# Side-chain substitutions in a minibinder against bacterial pyruvate kinase

The target is bacterial pyruvate kinase, possibly just one domain of it.

Target sequence: MKVIIDRFEGNFAVCEKQDRTMINIEKSKIPEESKEGDVLNIVDGEISIDIEETNKRKKEIEELTKDLWK

Starting binder: SREEKARKSRELKRVVELFERAEGLEDVEGTGEKVRSVFKAFDVSRVTAREVAKELVKRAEDVARERGIPPEYAEYFKELLEAMFQ

Co-folded model of the target and the binder:
Amino acid sequence: MKVIIDRFEGNFAVCEKQDRTMINIEKSKIPEESKEGDVLNIVDGEISIDIEETNKRKKEIEELTKDLWK
Amino acid sequence: SREEKARKSRELKRVVELFERAEGLEDVEGTGEKVRSVFKAFDVSRVTAREVAKELVKRAEDVARERGIPPEYAEYFKELLEAMFQ
Repeated sequence: MKVIIDRFEGNFAVCEKQDRTMINIEKSKIPEESKEGDVLNIVDGEISIDIEETNKRKKEIEELTKDLWK
Repeated sequence: SREEKARKSRELKRVVELFERAEGLEDVEGTGEKVRSVFKAFDVSRVTAREVAKELVKRAEDVARERGIPPEYAEYFKELLEAMFQ
């Protein structure tokens, strides 16, 4: 399962699932280096950063926004 | 409400115009449409809207600092962008 970190609130990361519903994940259960916008993989209760998908999303947003302010 | 959304859209356009003039850009209507198009293209998750807003605000903060625009306009710009999806 993949989720995207929206923000941090207290001891939780507020994450968006692919169906756009939100879940809270305890910070102790995610990699410490996790940042807003990172994609997390959740497999058998293990949570890791999907670096490839995270970078793909960042490039897509950059491409869509790069010409707005030239 | 529909009236609230219309008012916020006009306010967003005015703020975009402020920053585009400071950048020396002359196509304010085109930029406003691109902002709306980006938000619509993602159909749009809250996370994506916040990420797009953050990118645009980073640029707006730099322009505000360089050109003497009050920094609260960049914060208001972010609020207007996020409101377009909520």

All structures and binding outcomes here are computer predictions, not measurements.

## D62E

The first baseline is the starting binder, where D62 on helix 3 has no consistent contact with the target. Grafting D62E onto it leaves the predicted grip about the same, so D62 stays.

The longer glutamate reaches target W69, while binder D43 loses its backbone hydrogen bond to target R20. The gain and loss may simply offset each other.

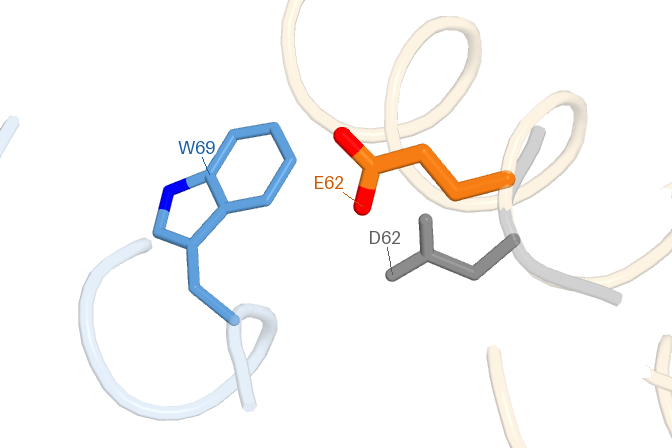
D62E beside target W69, with the old binder laid onto the new pose, the old side chain in gray, the new one in orange and the target in blue. Each close-up shows one of several predicted models, with close polar atoms joined by dashes; the text follows the consensus of the predictions, so the two can differ.

## R50K

Binder R50, on helix 3, forms a salt bridge with target D6. When R50K is applied, binding is expected to persist at much the same strength, and the baseline keeps arginine.

Lysine preserves the bridge and adds a hydrogen bond to the D6 backbone, while binder V16 picks up target W69. Either positive side chain seems able to serve this aspartate.

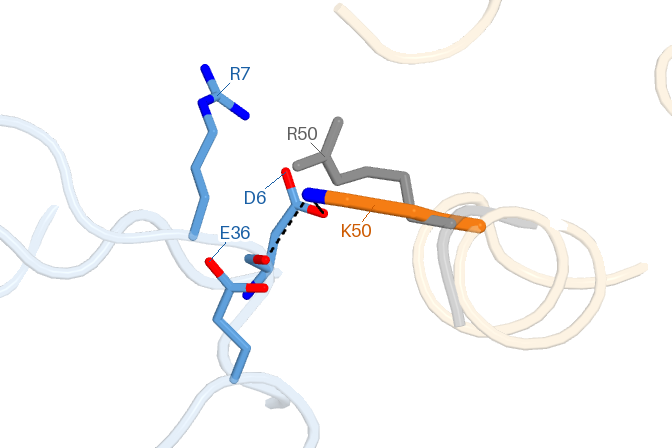
R50K with target D6, R7 and E36.

## S45H

S45 lies in the binder loop before helix 3 and hydrogen-bonds to target E16. Should S45H be made, recognition is predicted to deteriorate, so serine is retained.

The mutant cannot be placed reliably on the target. An imidazole ring may be too bulky for the spot where the small hydroxyl meets the glutamate.

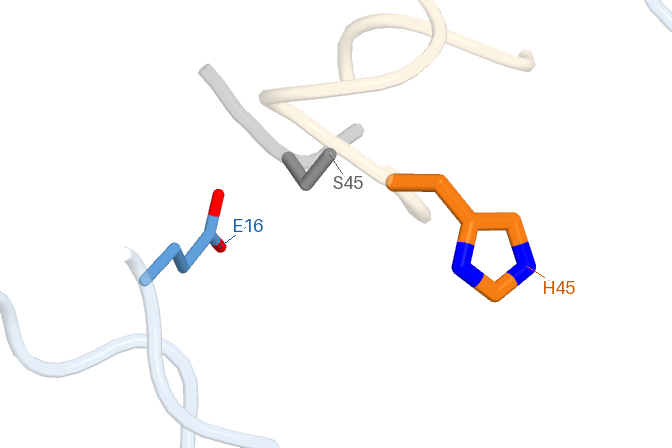
S45H with target E16.

## F77A

F77, on binder helix 4, rests against target W69. Comparing F77A with the baseline, the predicted advantage goes to the baseline.

No dependable binding pose emerges. Removing the ring could cost aromatic packing against the tryptophan, or it could weaken the binder's own helical bundle.

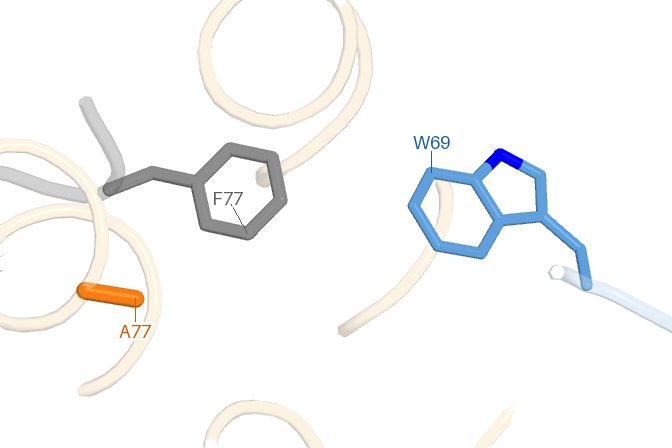
F77A with target W69.

## S45N

This mutant replaces binder S45, the hydrogen-bond partner of target E16, with asparagine. Modeling suggests that the binder loses affinity, and S45 stays.

The bound arrangement is too uncertain to read contacts from. Asparagine and histidine can both donate hydrogen bonds, so serine's size and geometry probably matter more than polarity alone.

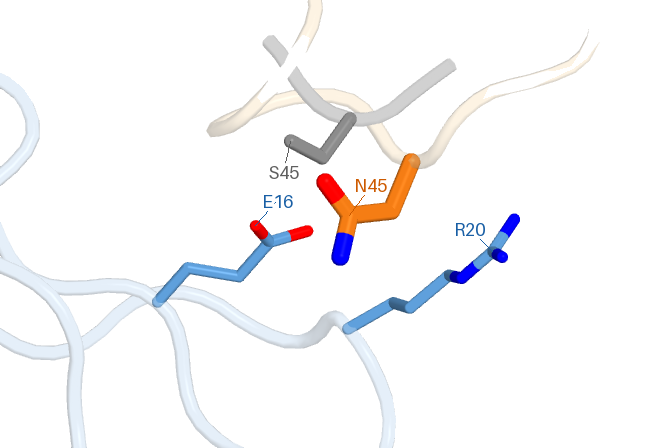
S45N with target E16 and R20.

## L56A

L56, on binder helix 3, lies against target L68 and W69. The binder with L56A is predicted to underperform the baseline, so the substitution is dropped.

There is no trustworthy pose to inspect. Alanine plausibly leaves a hydrophobic gap, either at the interface or between the binder's helices.

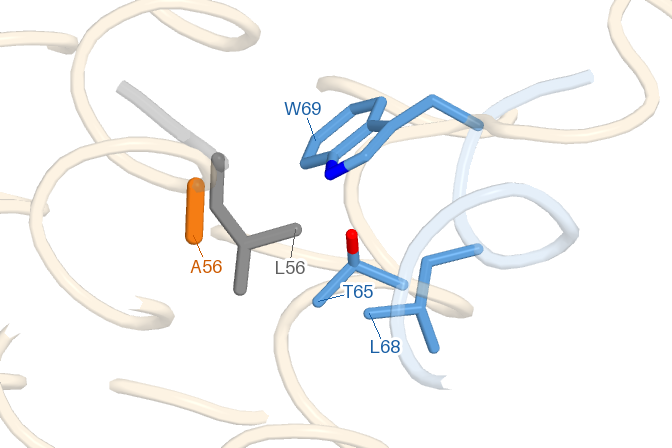
L56A laid onto the earlier design's pose, with target T65, L68 and W69.

## L25A

L25, on binder helix 2, touches target K70. Putting L25A into the baseline leaves its computed grip essentially unchanged, and it is not carried forward.

A25 has no lasting target contact, and the binder shifts. Its L12 meets target L64 and L68, and its K13 meets L68. Meanwhile binder K34 and L56 leave target L68, and binder F77 leaves target W69. The new helix 1 contacts may compensate. Since the L56 and F77 contacts can go without a net penalty, the alanine results there may partly reflect effects on the fold.

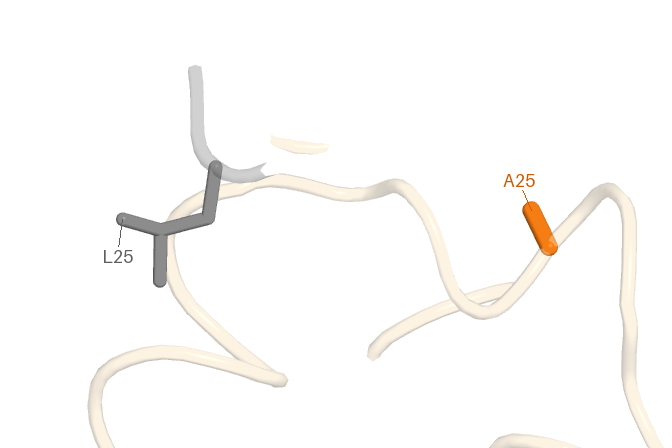
L25A with the old binder laid onto the new pose and no target residue near enough to draw.

## V47R

V47, early in binder helix 3, nestles against target strand residues I4, D6 and E16. When V47R is applied, binding is expected to weaken, so valine stays.

The mutant finds no convincing placement. The nearby acids might seem to invite arginine, but the site probably has room only for a compact side chain.

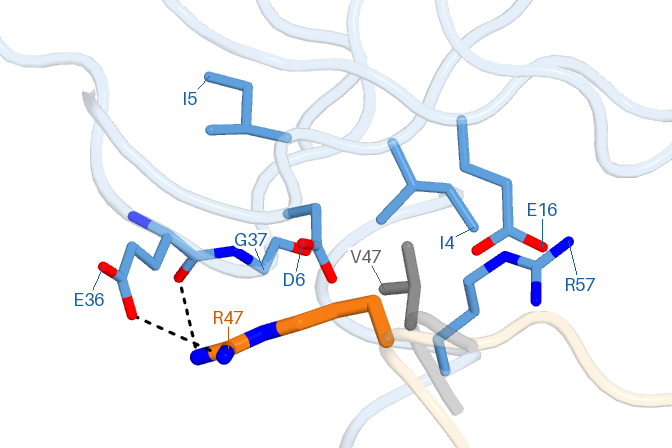
V47R with target residues including I4, D6, E16, E36 and R57.

## K8L

K8, on binder helix 1, has no stable partner on the target. Should K8L be made, recognition is predicted to improve greatly. This mutant becomes the baseline.

L8 packs against target L64 and the pose shifts. Binder K5 also reaches L64, and binder S9 hydrogen-bonds to its backbone. Binder S45 trades its bond to target E16 for packing against target R20, while binder F19 and K34 let go of target W69 and L68, respectively. The likely explanation is that leucine covers a hydrophobic side chain better than charged lysine can, helping helix 1 settle onto the target helix.

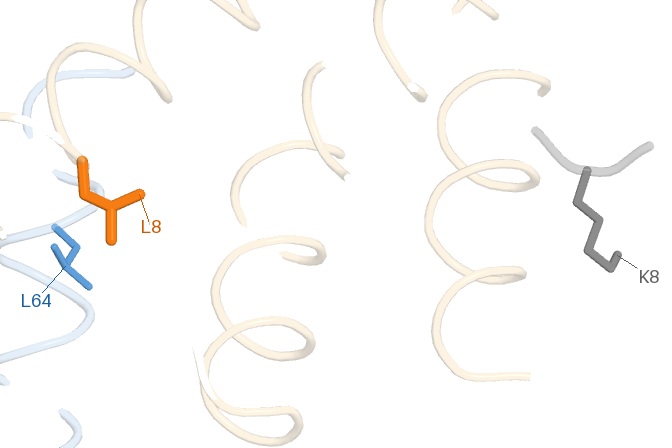
K8L with target L64, the old binder laid onto the new pose.

## T48I

In the new baseline, binder T48 on helix 3 hydrogen-bonds to target R57 and touches target I61. Between T48I and the baseline, predicted binding favors the baseline by a wide margin.

Isoleucine keeps the I61 contact but has no hydroxyl for R57, and binder E51 also loses its salt bridge to that arginine. Threonine may hold R57 where E51 can pair with it, which would make this small polar group unusually valuable.

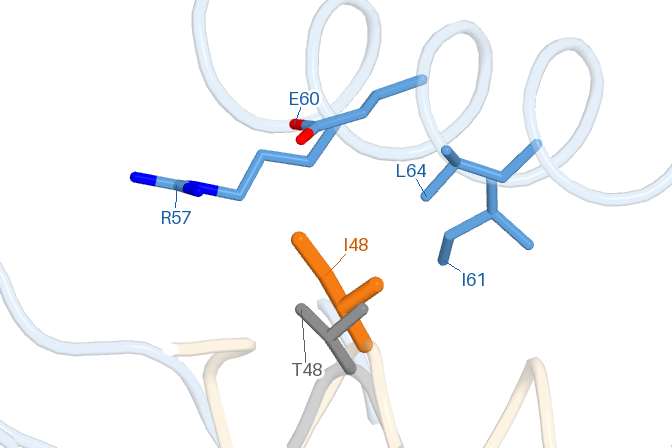
T48I with target R57, E60, I61 and L64.

## V52L

V52, on binder helix 3, contacts target T65. Modeling suggests that the binder gains affinity with V52L, which joins K8L in the baseline.

Leucine lies against target I61 and L64 instead. Binder S9 and L12 now pack against L64 too, and binder S45 regains its bond to target E16, although binder T48 slips off I61. The extra reach appears to link helices 1 and 3 in one hydrophobic cluster around target L64.

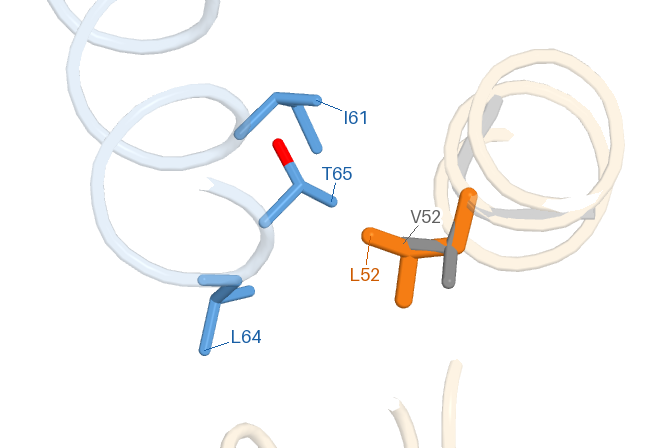
V52L with target I61, L64 and T65.

## L52W

Here tryptophan replaces binder L52, which sits against target I61 and L64. The binder with L52W is predicted to fall far short of the baseline, so leucine stays.

The indole contacts target L64, T65 and L68, and binder E55 reaches target W69. However, binder L8, S9 and L12 all lose their packing against L64. The large ring probably crowds helix 1 away from the patch it was covering.

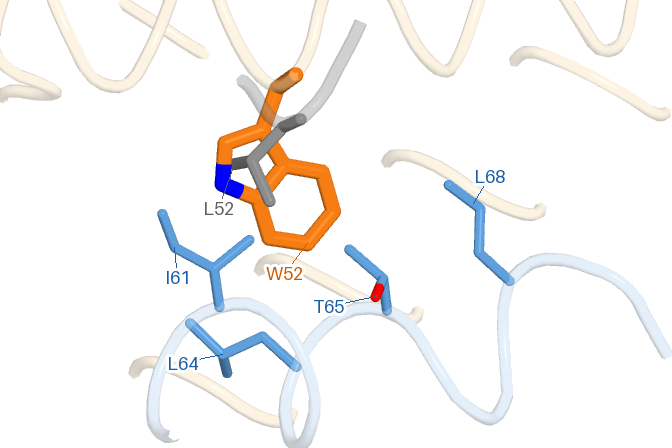
L52W with target I61, L64, T65 and L68.

## S45Q

Binder S45 now both hydrogen-bonds to target E16 and leans on target R20. Grafting S45Q onto the baseline sharply loosens its predicted grip, and the substitution is set aside.

Glutamine touches both residues but makes no hydrogen bond to E16. Binder L12 also leaves target L64, while binder V16 gains target L68. As with histidine and asparagine, a larger side chain seems to fit this loop position poorly.

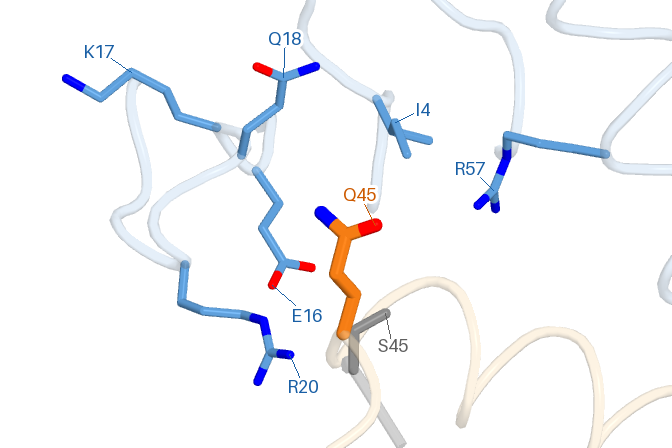
S45Q with target residues including E16, K17, Q18 and R20.

## R50N

Binder R50 packs against and forms a salt bridge with target D6, while lying near the like charge of target R7. When R50N is applied, the modeled interaction weakens, so R50 remains.

Asparagine hydrogen-bonds to the side chain and backbone of D6, but the ion pair is gone. Given that lysine is tolerated in the starting binder, positive charge here seems worth more than relief from R7.

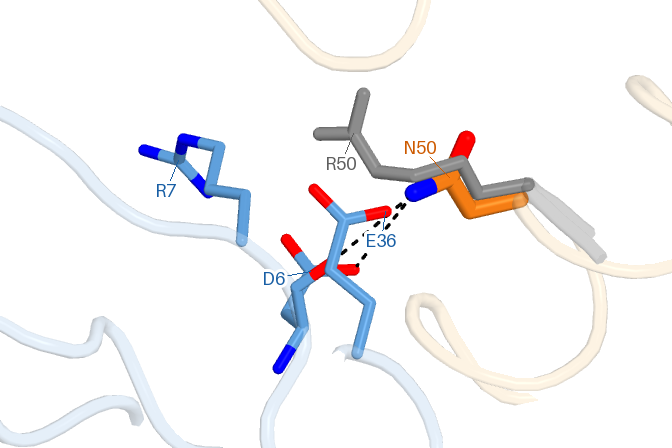
R50N with target D6, R7 and E36.

## L52F

This substitution puts phenylalanine where binder L52 meets target I61 and L64. With L52F, recognition is predicted to deteriorate severely, and the baseline keeps leucine.

The pose is unreliable, so contacts cannot explain the loss. Together with the valine and tryptophan results, it suggests a space that leucine fills well and that a rigid aromatic ring overfills.

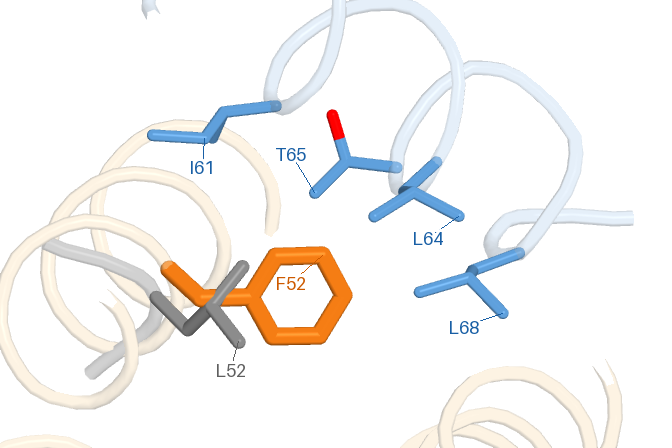
L52F with target I61, L64, T65 and L68.

## V44P

V44, in the binder loop before helix 3, only grazes target R20. Setting V44P against the baseline gives a large predicted advantage to the baseline.

Proline makes no consistent target contact, and the binder adopts a different pose. Losing so faint a contact hardly accounts for this. More likely, proline's restricted backbone distorts the loop that presents binder D43 and S45 to the target strands.

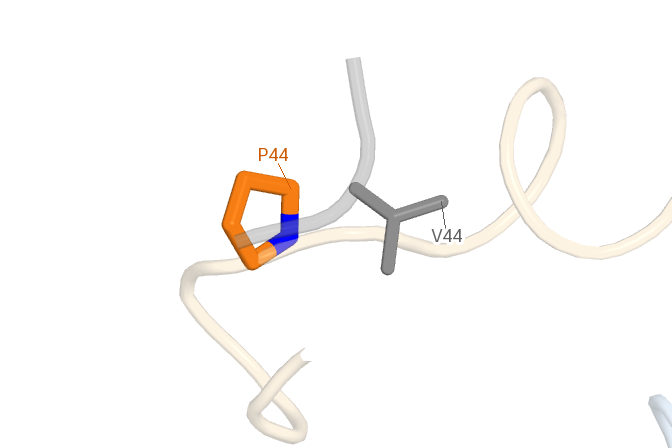
V44P with the old binder laid onto the new pose and no target residue within drawing range.

## K5Y

K5, on binder helix 1, forms a salt bridge with target E60 and lies along target L64. Modeling suggests a large loss of affinity upon K5Y, so lysine stays.

Tyrosine packs against target E60, E63 and L64 and hydrogen-bonds to the E60 backbone. That broader contact apparently cannot replace a positive charge beside this acidic stretch of helix.

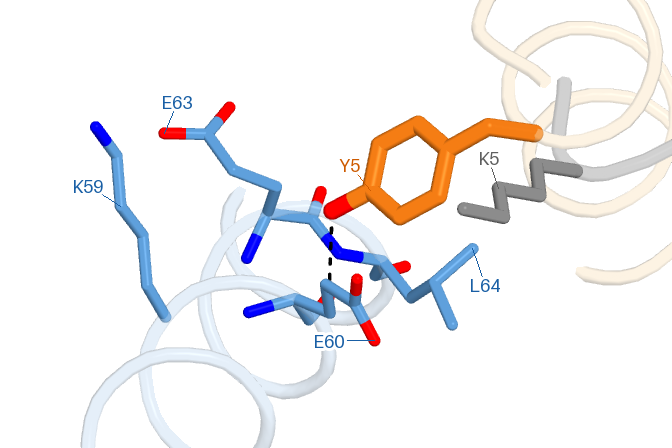
K5Y with target K59, E60, E63 and L64.

## R46H

R46 begins binder helix 3. On the target, it forms a salt bridge with D6, makes a backbone hydrogen bond to E16, touches M22 and sits near positively charged R7. The binder with R46H is predicted to outbind the baseline and takes its place.

Histidine keeps the backbone bond and hydrogen-bonds to D6, giving up the salt bridge and the M22 contact. A shorter, mostly neutral side chain may satisfy D6 without repelling R7, while binder R50 still supplies the countercharge.

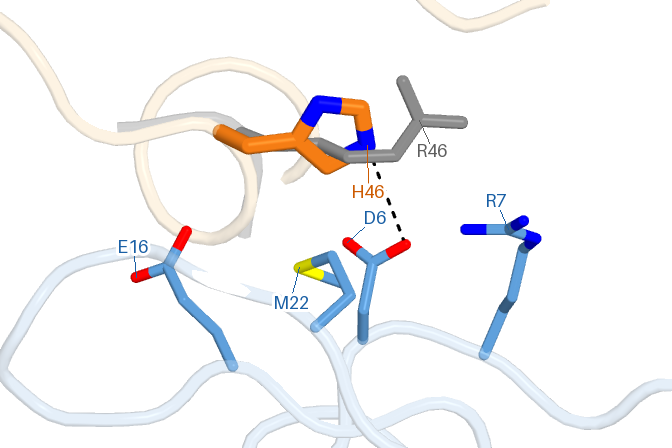
R46H with target D6, R7, E16 and M22.

## H46N

Binder H46 hydrogen-bonds to target D6 and, through its backbone, to target E16. Grafting H46N onto the baseline greatly loosens its computed grip, so histidine is kept.

Asparagine retains only the backbone bond. Binder V47 also loses its backbone bond to target E16, and binder D62 its hydrogen bond to target W69. Removing arginine's charge therefore seems insufficient: the side chain probably must also engage D6 to keep this end of the helix seated.

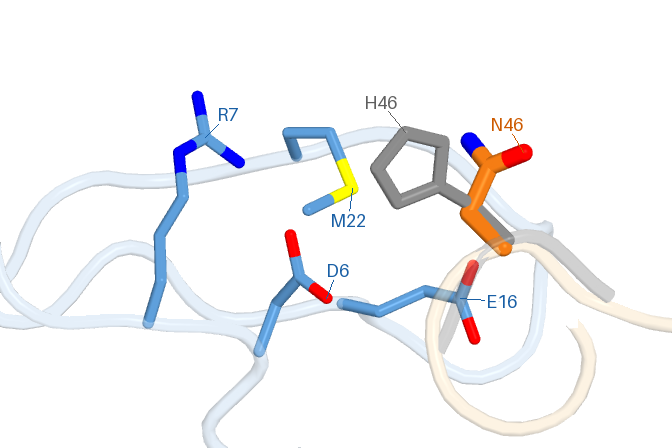
H46N with target D6, R7, E16 and M22.

## K8L, R46H and V52L together

The best design of the series carries K8L, R46H and V52L. It is predicted to bind far better than the starting binder, and its interface is modeled with confidence.

Final sequence: SREEKARLSRELKRVVELFERAEGLEDVEGTGEKVRSVFKAFDVSHVTARELAKELVKRAEDVARERGIPPEYAEYFKELLEAMFQ

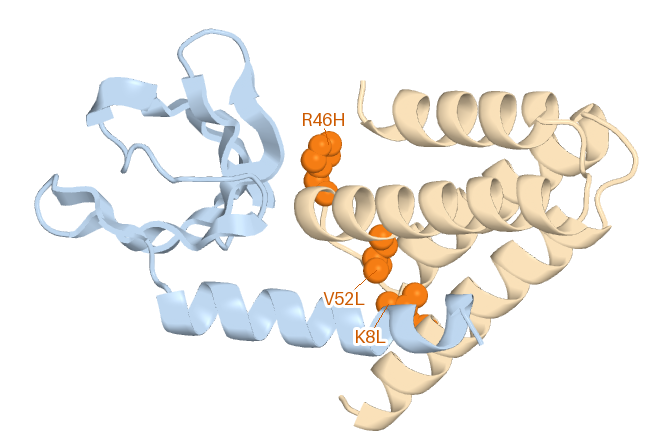
The whole final complex, with the target in pale blue, the binder in pale orange and the side chains from K8L, R46H and V52L as orange spheres.

## What this target wants from a binder

Along the target helix, the predictions favor aliphatic packing around I61 and L64. Leucine suits binder positions 8 and 52, with support from binder S9 and L12, while binder L56 covers target L68. Polar partners border this patch: a positive side chain at binder position 5 for target E60, and binder T48 and E51 for target R57.

At the target strands, the predictions favor compact residues and well-placed hydrogen bonds. Binder S45 and V47 fit against target E16, while target D6 is best served by histidine at binder position 46 and a positive charge at 50.

In the binder, the predictions argue against aromatic rings at 52, tyrosine at 5, larger residues at 45, arginine at 47, proline at 44, asparagine at 46 or 50, and loss of the hydroxyl at 48. They also disfavor trimming L56 or F77 to alanine, even though F77 lies outside the final interface.